The starting design is a 124-residue nanobody directed at a DUF2769 domain-containing protein from Archaea.

Target sequence: MEGMKDMSEEERTQAIEKIKEVCKTFCGECPSYKGTGETELAFCALGKSNAIKEEKGCLCPSCPITGQMSLRWNYYCTRGAGKEQSAAGNAEK

Starting nanobody: QVQLQQSGGGLVQAGGSLRLSCAASGRTSSILFMGWFRQAPGKEREFVGGILIKYGRITYADSVRGRFTISRDDAKATVYLQMNSLKPEDTAVYYCATVVYDYDPPYGYYETIWGQGTQVTVSS

Computed backbone of the complex, before any changes:
């Protein structure tokens, strides 16, 4: 998050595309994600899903991407990206 | 490059135990995550448990918490899944997975590497 503030929009877009391969393993396998019709990924960086409504469990604490980004929230798919949750003052986990 | 070798598995009676191993070789310093997913017949693959290597954080799926334990042997680059109090619903193919990050200018490179799969069958 903080490191991405210094990137150009093109650089940020490319970085997010690279992490989506990992997102398939975590978000894509997440009980809150499955069965929702959602096809997007990387909610921790891109913002919340329009399709995911229920919080049925979260794999973000297991995900190396949120670890590398020093993100300390969960349920980014329903509550917003790390930037949004930081700004809202959401409880850190 | 990282390669995975799974071992363990087999047939066991309900209430029994098994231990799975996942040994990594190659550029193991690039490993960020090691863990297990499983896929039962007719079901989607699901997360079982894993460890974030850098931070030492271990997490488990709710369905296995308290029955399965993850441990590691850093000298052997190996992670173990001890499965106790096994139930018929634990029957699945278990896949070890690792996430690696290699810096490759101008951008880094992430890869998820999957083991070959190990059948675990729990009879009632």
């Amino acid at each position: 998050m903080e490191g991405m503030k210094d990137m150009s929009e093109e650089e940020r877009t490319q970085a997010i595309e690279k992490i989506k391969e990992v997102c398939k393993t975590f978000c894509g396998e997440c009980p809150s994600y499955k069965g929702t019709g959602e096809t997007e990924l990387a909610f921790c960086a891109l913002g919340k899903s329009n399709a995911i409504k229920e919080e049925k469990g979260c794999l973000c604490p297991s995900c190396p991407i949120t670890g590398q980004m020093s993100l300390r929230w969960n349920y980014y798919c329903t509550r917003g990206a790390g930037k949004e949750q930081s700004a809202a003052g959401n409880a850190e986990k | 490059q990282v390669q995975l070798q799974q071992s363990g598995g087999g047939l066991v009676q309900a209430g029994g135990s098994l231990r799975l191993s996942c040994a990594a070789s190659g550029r193991t310093s690039s490993i960020l995550f090691m863990g297990w997913f499983r896929q039962a017949p007719g079901k989607e693959r699901e997360f079982v448990g894993g460890i974030l290597i850098k931070y030492g954080r271990i997490t488990y799926a709710d369905s296995v918490r308290g029955r399965f334990t993850i441990s590691r042997d850093d000298a052997k680059a190996t992670v173990y899944l001890q499965m106790n109090s096994l139930k018929p619903e634990d029957t699945a193919v278990y896949y070890c997975a690792t996430v690696v990050y290699d810096y490759d200018p101008p951008y880094g490179y992430y890869e998820t590497i999957w083991g070959q799969g190990t059948q675990v069958t729990v009879s009632s």

Every structure here is computed, and the effect of each sequence change is inferred from a prediction rather than measured. Residues are numbered sequentially along each chain, without an antibody numbering scheme.

The nanobody sits against a largely helical surface. Its CDR3 lies along the target's Q14 to F26 and reaches across to I65 and Q68, while CDR1 and CDR2 cover the target's P61 to G67. The framework also takes part, with F37 against target T25 and E29, F47 against L59 and S62, and R45 in a salt bridge with E29. Each design is compared with the parent sequence, the best one up to that point.

## Design 1: Y110W and T112Y

Both substitutions enlarge CDR3 side chains. Y110 lies against target K18, I19, V22 and I65 and hydrogen-bonds to Q68, while T112 hydrogen-bonds to target T25. With the pair in place, the target is predicted to be engaged far worse than by the parent sequence. No reliable binding mode emerges. Crowding is plausible, but neither substitution can be singled out.

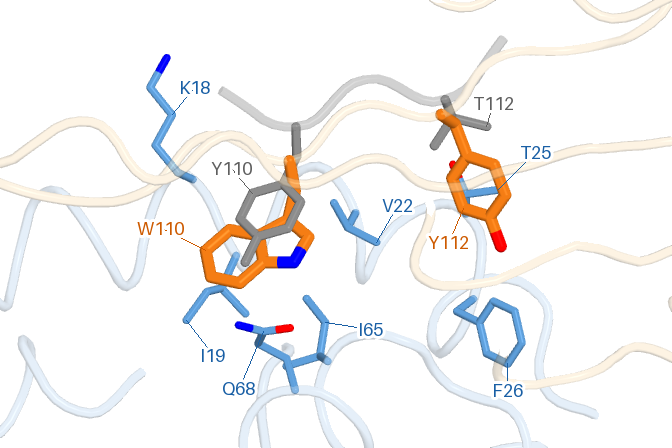
Y110W and T112Y near target K18, V22, T25 and Q68, with old side chains in gray, new ones in orange and target residues in blue. Here and below, any dashes link polar atoms that lie close in one sampled model; some don't hold up in repeat predictions, and the text doesn't count them.

## Design 2: Y110L

Leucine replaces the tyrosine that spans the target's K18, I19, V22, I65 and Q68. Y110L weakens predicted binding, and the nanobody's placement becomes uncertain. Hydrophobicity alone is apparently not enough at this position.

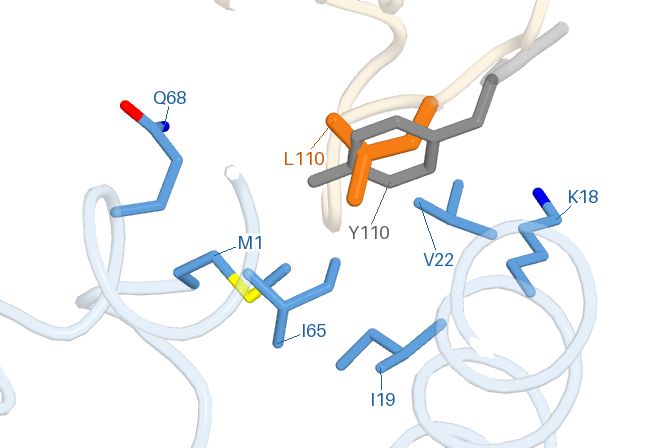
Y110L with target K18, I19, V22, I65 and Q68.

## Design 3: Y55D and T59A

In CDR2, Y55 hydrogen-bonds to the backbone of target G67, and T59 touches target P61 and hydrogen-bonds to S62. The modelled result is a regression from the parent sequence. No dependable complex is available to inspect. Alanine lacks the threonine hydroxyl and aspartate brings a charge near the interface, so either could contribute.

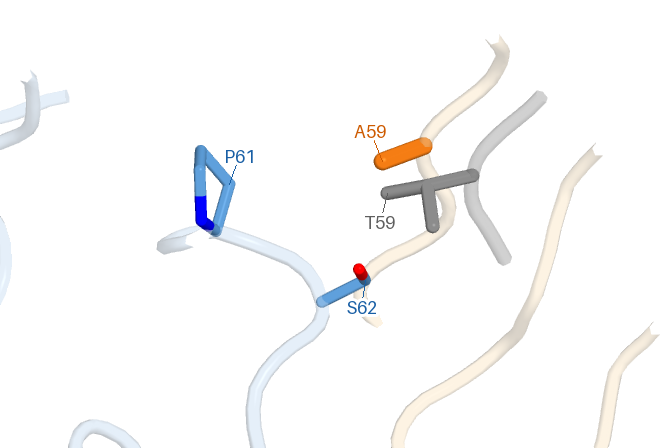
T59A beside target P61 and S62.

## Design 4: Y110D

A short, acidic side chain replaces the ring that covers target I19, V22 and their neighbors. This leaves predicted affinity about as it is, and the parent sequence stays. D110 only grazes target V22, but the binder's Y109 now lies against I19 and V22, and Y107 gains a backbone hydrogen bond with target K18. The loop seems to compensate with a neighboring tyrosine, though the contacts do not explain why leucine fails to get the same help.

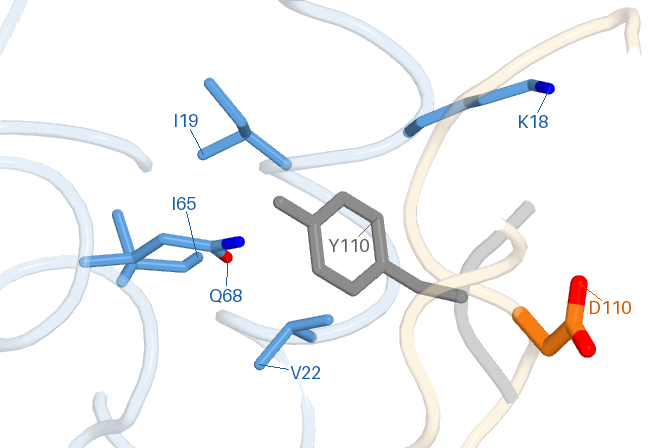
Y110D with target K18, I19, V22, I65 and Q68.

## Design 5: Y55F

This substitution removes the hydroxyl that bonds to the backbone of target G67. With F55 in place, the target is expected to be engaged about as well as before, so it is not adopted. The ring still rests on G67, suggesting that the hydrogen bond adds little.

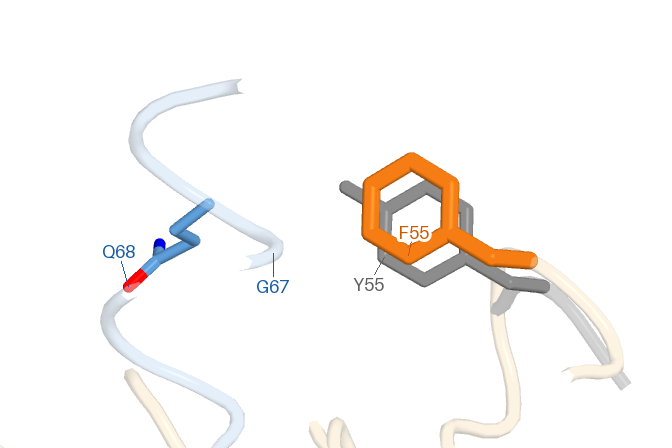
Y55F beside target G67 and Q68.

## Design 6: L52V and Y110L

L52, in CDR2, touches target S62 and P64. It is shortened to valine, while leucine again replaces Y110 over target I19 and V22. The pair greatly weakens predicted binding and yields no trustworthy pose. Because Y110L alone costs less, L52V probably adds to the loss, perhaps by reaching the target less well.

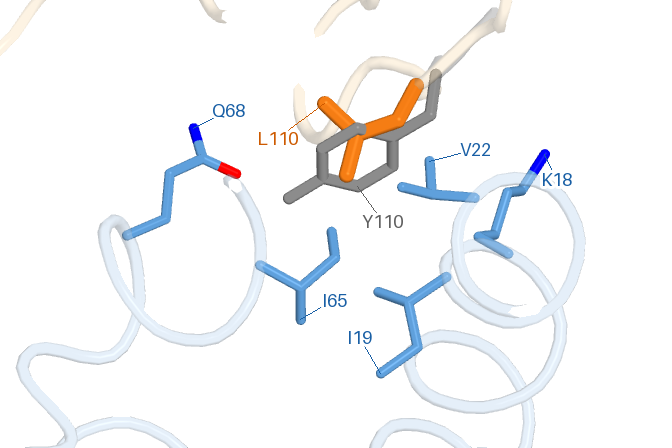
Y110L, laid onto the parent's pose, with target K18, I19, V22, I65 and Q68.

## Design 7: L52F and V99L

Two nonpolar side chains grow: L52, beside target S62 and P64, and CDR3's V99, which nestles against target V22, F26 and P64. The prediction is a large regression from the parent sequence, with no settled binding mode. Both positions border P64, where space may be limited, but their separate effects are unknown.

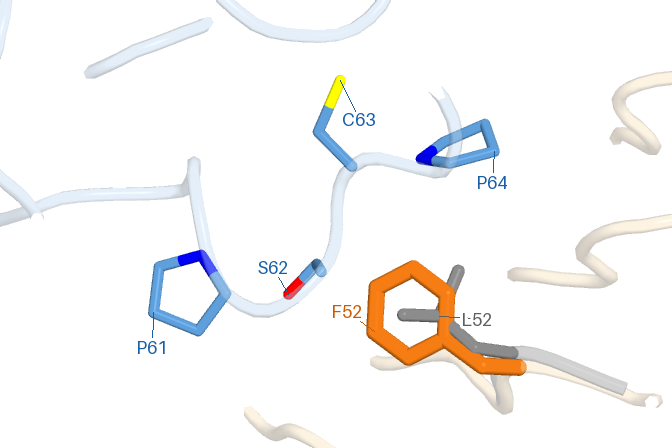
L52F, laid onto the parent's pose, with target P61, S62, C63 and P64.

## Design 8: L52W

Tryptophan replaces the leucine facing target S62 and P64, with nothing else changed. It weakens predicted affinity, and the complex cannot be placed with confidence. A large, rigid ring probably fits poorly against this part of the target.

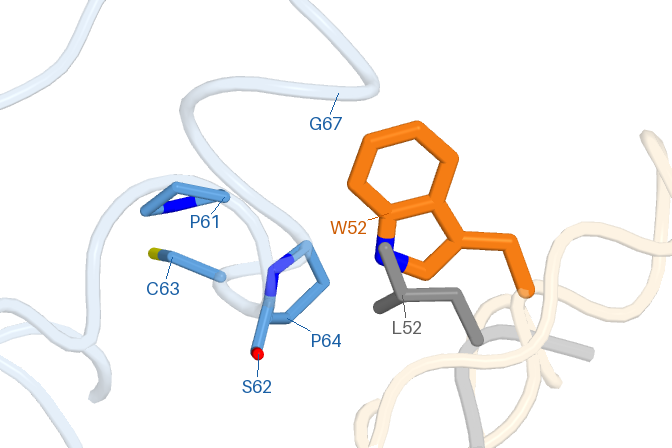
L52W with target P61 to P64 and G67.

## Design 9: S29D and G108N

S29 in CDR1 makes no consistent contact with the target, and G108 in CDR3 only brushes target K18. With both substitutions in place, modelled engagement is about equal to that of the parent sequence, which is retained. D29 remains out of steady contact and N108 still only skims K18, so neither appears to add an interaction.

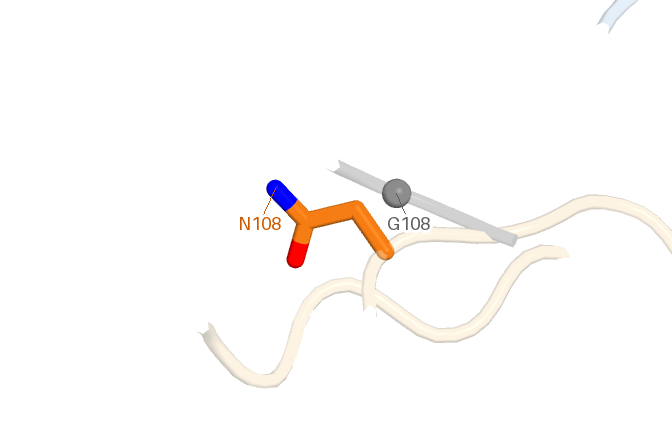
G108N, with no target residue close enough to be drawn.

## Design 10: L52Q

The leucine against target S62 and P64 becomes a flexible, polar glutamine. L52Q strengthens predicted binding, and this design becomes the parent sequence.

Q52 touches target S62 and G67. Around it, F33 gains contact with S62 and Y55 hydrogen-bonds to target S70, while Y110 lets go of Q68. A slender side chain with a polar tip may suit this serine and the nearby backbone better than the branched or aromatic alternatives, although Q52 shows no hydrogen bond of its own in this model.

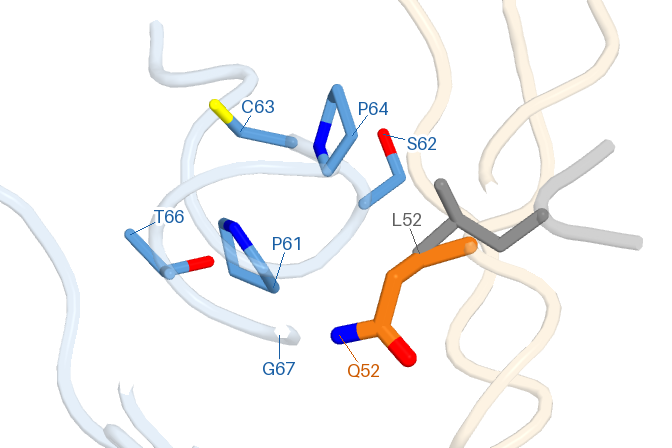
L52Q with target P61 to P64, T66 and G67.

## Design 11: G108S and T112R

In the current parent, these CDR3 positions make only glancing contact, G108 with target K18 and T112 with target T25. The pair is a predicted improvement on the parent sequence, and both substitutions are carried forward.

S108 hydrogen-bonds to K18. R112 forms a salt bridge with target E21 and hydrogen-bonds to the E21 backbone and to T25, while Y110 recovers its bond to Q68. Arginine's length and charge seem well matched to this acidic spot on the helix, but the gain cannot be divided between the two changes.

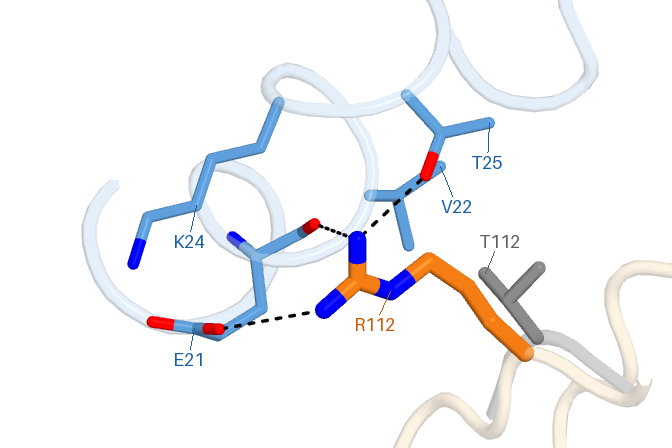
T112R with target E21, V22, K24 and T25.

## Design 12: L32I

L32 in CDR1 now touches target P64 and Q68. Replacing it with its isomer leaves predicted affinity essentially as it is, and leucine is kept. I32 meets the same residues, so the site seems indifferent to where the side chain branches.

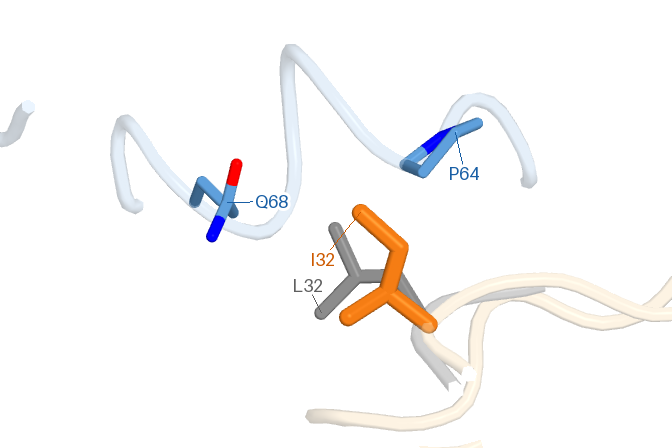
L32I beside target P64 and Q68.

## Design 13: F33N

The ring of F33, in CDR1, lies against target F26, S62 and P64. With asparagine in its place, the target is predicted to be engaged far worse than by the parent sequence.

N33 still touches P64 and hydrogen-bonds to the S62 backbone, but both it and V99 lose contact with target F26. The framework's E44 and R45 also lose their bonds to target K34. New polar contacts, including CDR2 bonds to target S70 and K93, apparently cannot replace the nonpolar cluster around F26 and P64.

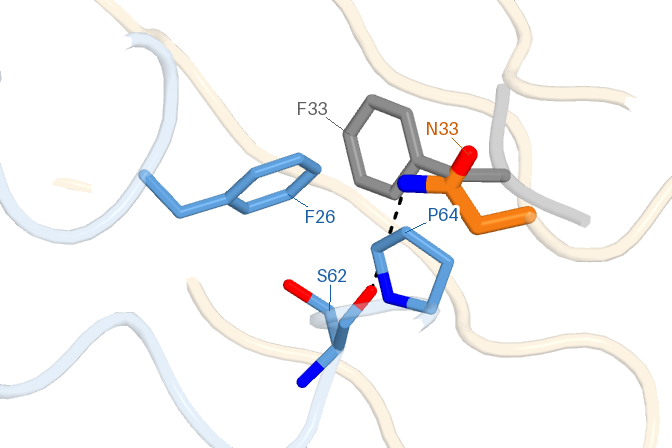
F33N with target F26, S62 and P64.

## Design 14: Y107W

Y107 in CDR3 initially touched target Q14 and K18, but has no steady partner in the current parent. Y107W leaves predicted binding about unchanged and is not kept. The tryptophan finds no lasting contact either, which probably explains why its extra surface brings nothing.

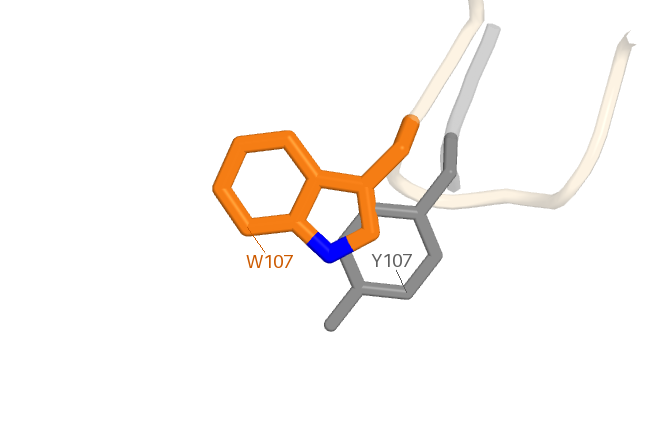
Y107W, with no target residue near enough to be drawn.

## Design 15: Y110F and R112T

Y110 loses the hydroxyl that bonds to target Q68, and R112, which holds target E21 and T25, reverts to threonine. The computed outcome is a regression from the parent sequence.

F110 keeps contact with target I19, V22, I65 and Q68, but without the hydrogen bond. T112 only grazes V22 and T25, and S108 no longer bonds to target K18. Losing these polar links, including the E21 salt bridge, is a likely cause, though neither substitution is isolated.

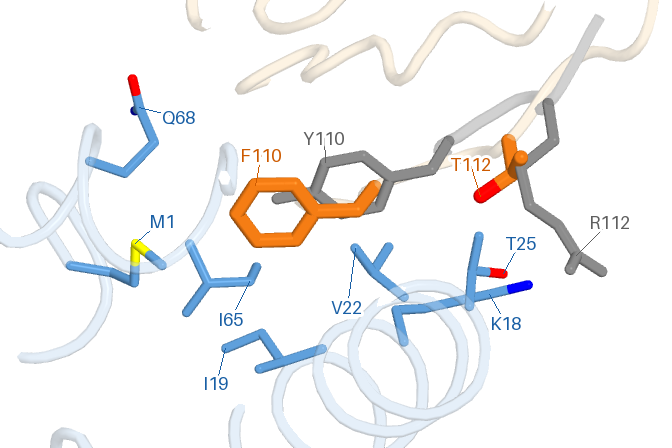
Y110F and R112T with target K18, I19, V22, T25, I65 and Q68.

## Design 16: R57K

R57 in CDR2 leans on target P61 and hydrogen-bonds to the backbone of L71. The change to lysine preserves the charge but weakens predicted affinity. K57 still touches P61, yet the L71 bond is gone and the binder's T59 comes away from P61 and S62. Arginine's broad, hydrogen-bonding tip may matter more here than charge alone.

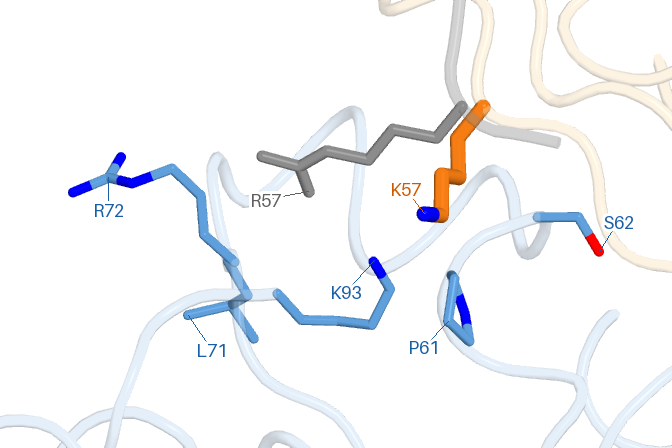
R57K with target P61, S62, L71, R72 and K93.

## Design 17: Y55Q and Y101Q

Two tyrosines become glutamines. Y55 touches target G67 and hydrogen-bonds to S70, while Y101 in CDR3 rests against target Q68. With both in place, the target is predicted to be engaged better than by the parent sequence, and both are kept.

Q55 stays against G67, and Q101 hydrogen-bonds to Q68. Q52 now bonds to the backbone of target P61 and C63, and F47 regains contact with S62, although R57 gives up its L71 bond. The slimmer side chains may let CDR2 settle differently, but the credit belongs to the pair.

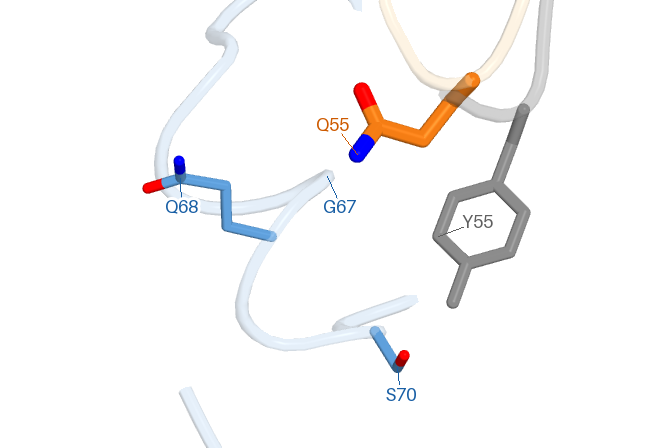
Y55Q with target G67, Q68 and S70.

## The resulting nanobody

The best design overall carries L52Q, Y55Q, Y101Q, G108S and T112R. It is predicted to bind far better than the starting design, with a confidently modelled interface.

Final sequence: QVQLQQSGGGLVQAGGSLRLSCAASGRTSSILFMGWFRQAPGKEREFVGGIQIKQGRITYADSVRGRFTISRDDAKATVYLQMNSLKPEDTAVYYCATVVQDYDPPYSYYERIWGQGTQVTVSS

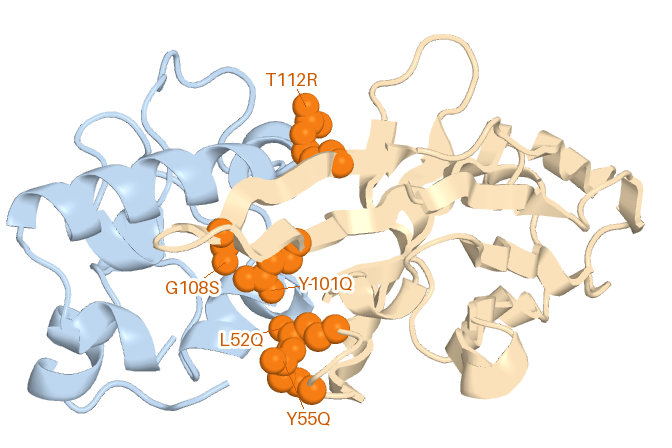
The whole final complex, with the target in pale blue, the binder in pale orange and side chains that differ from the start as orange spheres.

## What the target wants from a binder

The predictions favor a nonpolar center surrounded by flexible hydrogen-bonding side chains. The binder's F33 and V99 cover the patch formed by target V22, F26 and P64, with leucine or isoleucine at 32 alongside. Of these, the ring at 33 has the clearest support. Tyrosine at 110 covers target I19, V22 and I65, although aspartate is tolerated, apparently because Y109 steps in.

Around this center, the models favor glutamine at 52, facing the target's P61 to C63 backbone, and arginine at 57, against P61. They also favor two pairs: glutamines at 55 and 101, by target G67 and Q68, and serine at 108 with arginine at 112, the latter reaching target E21 and T25. The framework's F37, E44, R45 and F47 contact target T25, E29, K34, L59 and S62, but their preferences are untested.

The predictions argue against asparagine at 33, tryptophan at 52, lysine at 57 and leucine at 110, and against adding bulk at 52 and 99 together or at 110 and 112 together. Substitutions at positions out of steady contact, such as S29D and Y107W, bring no predicted gain.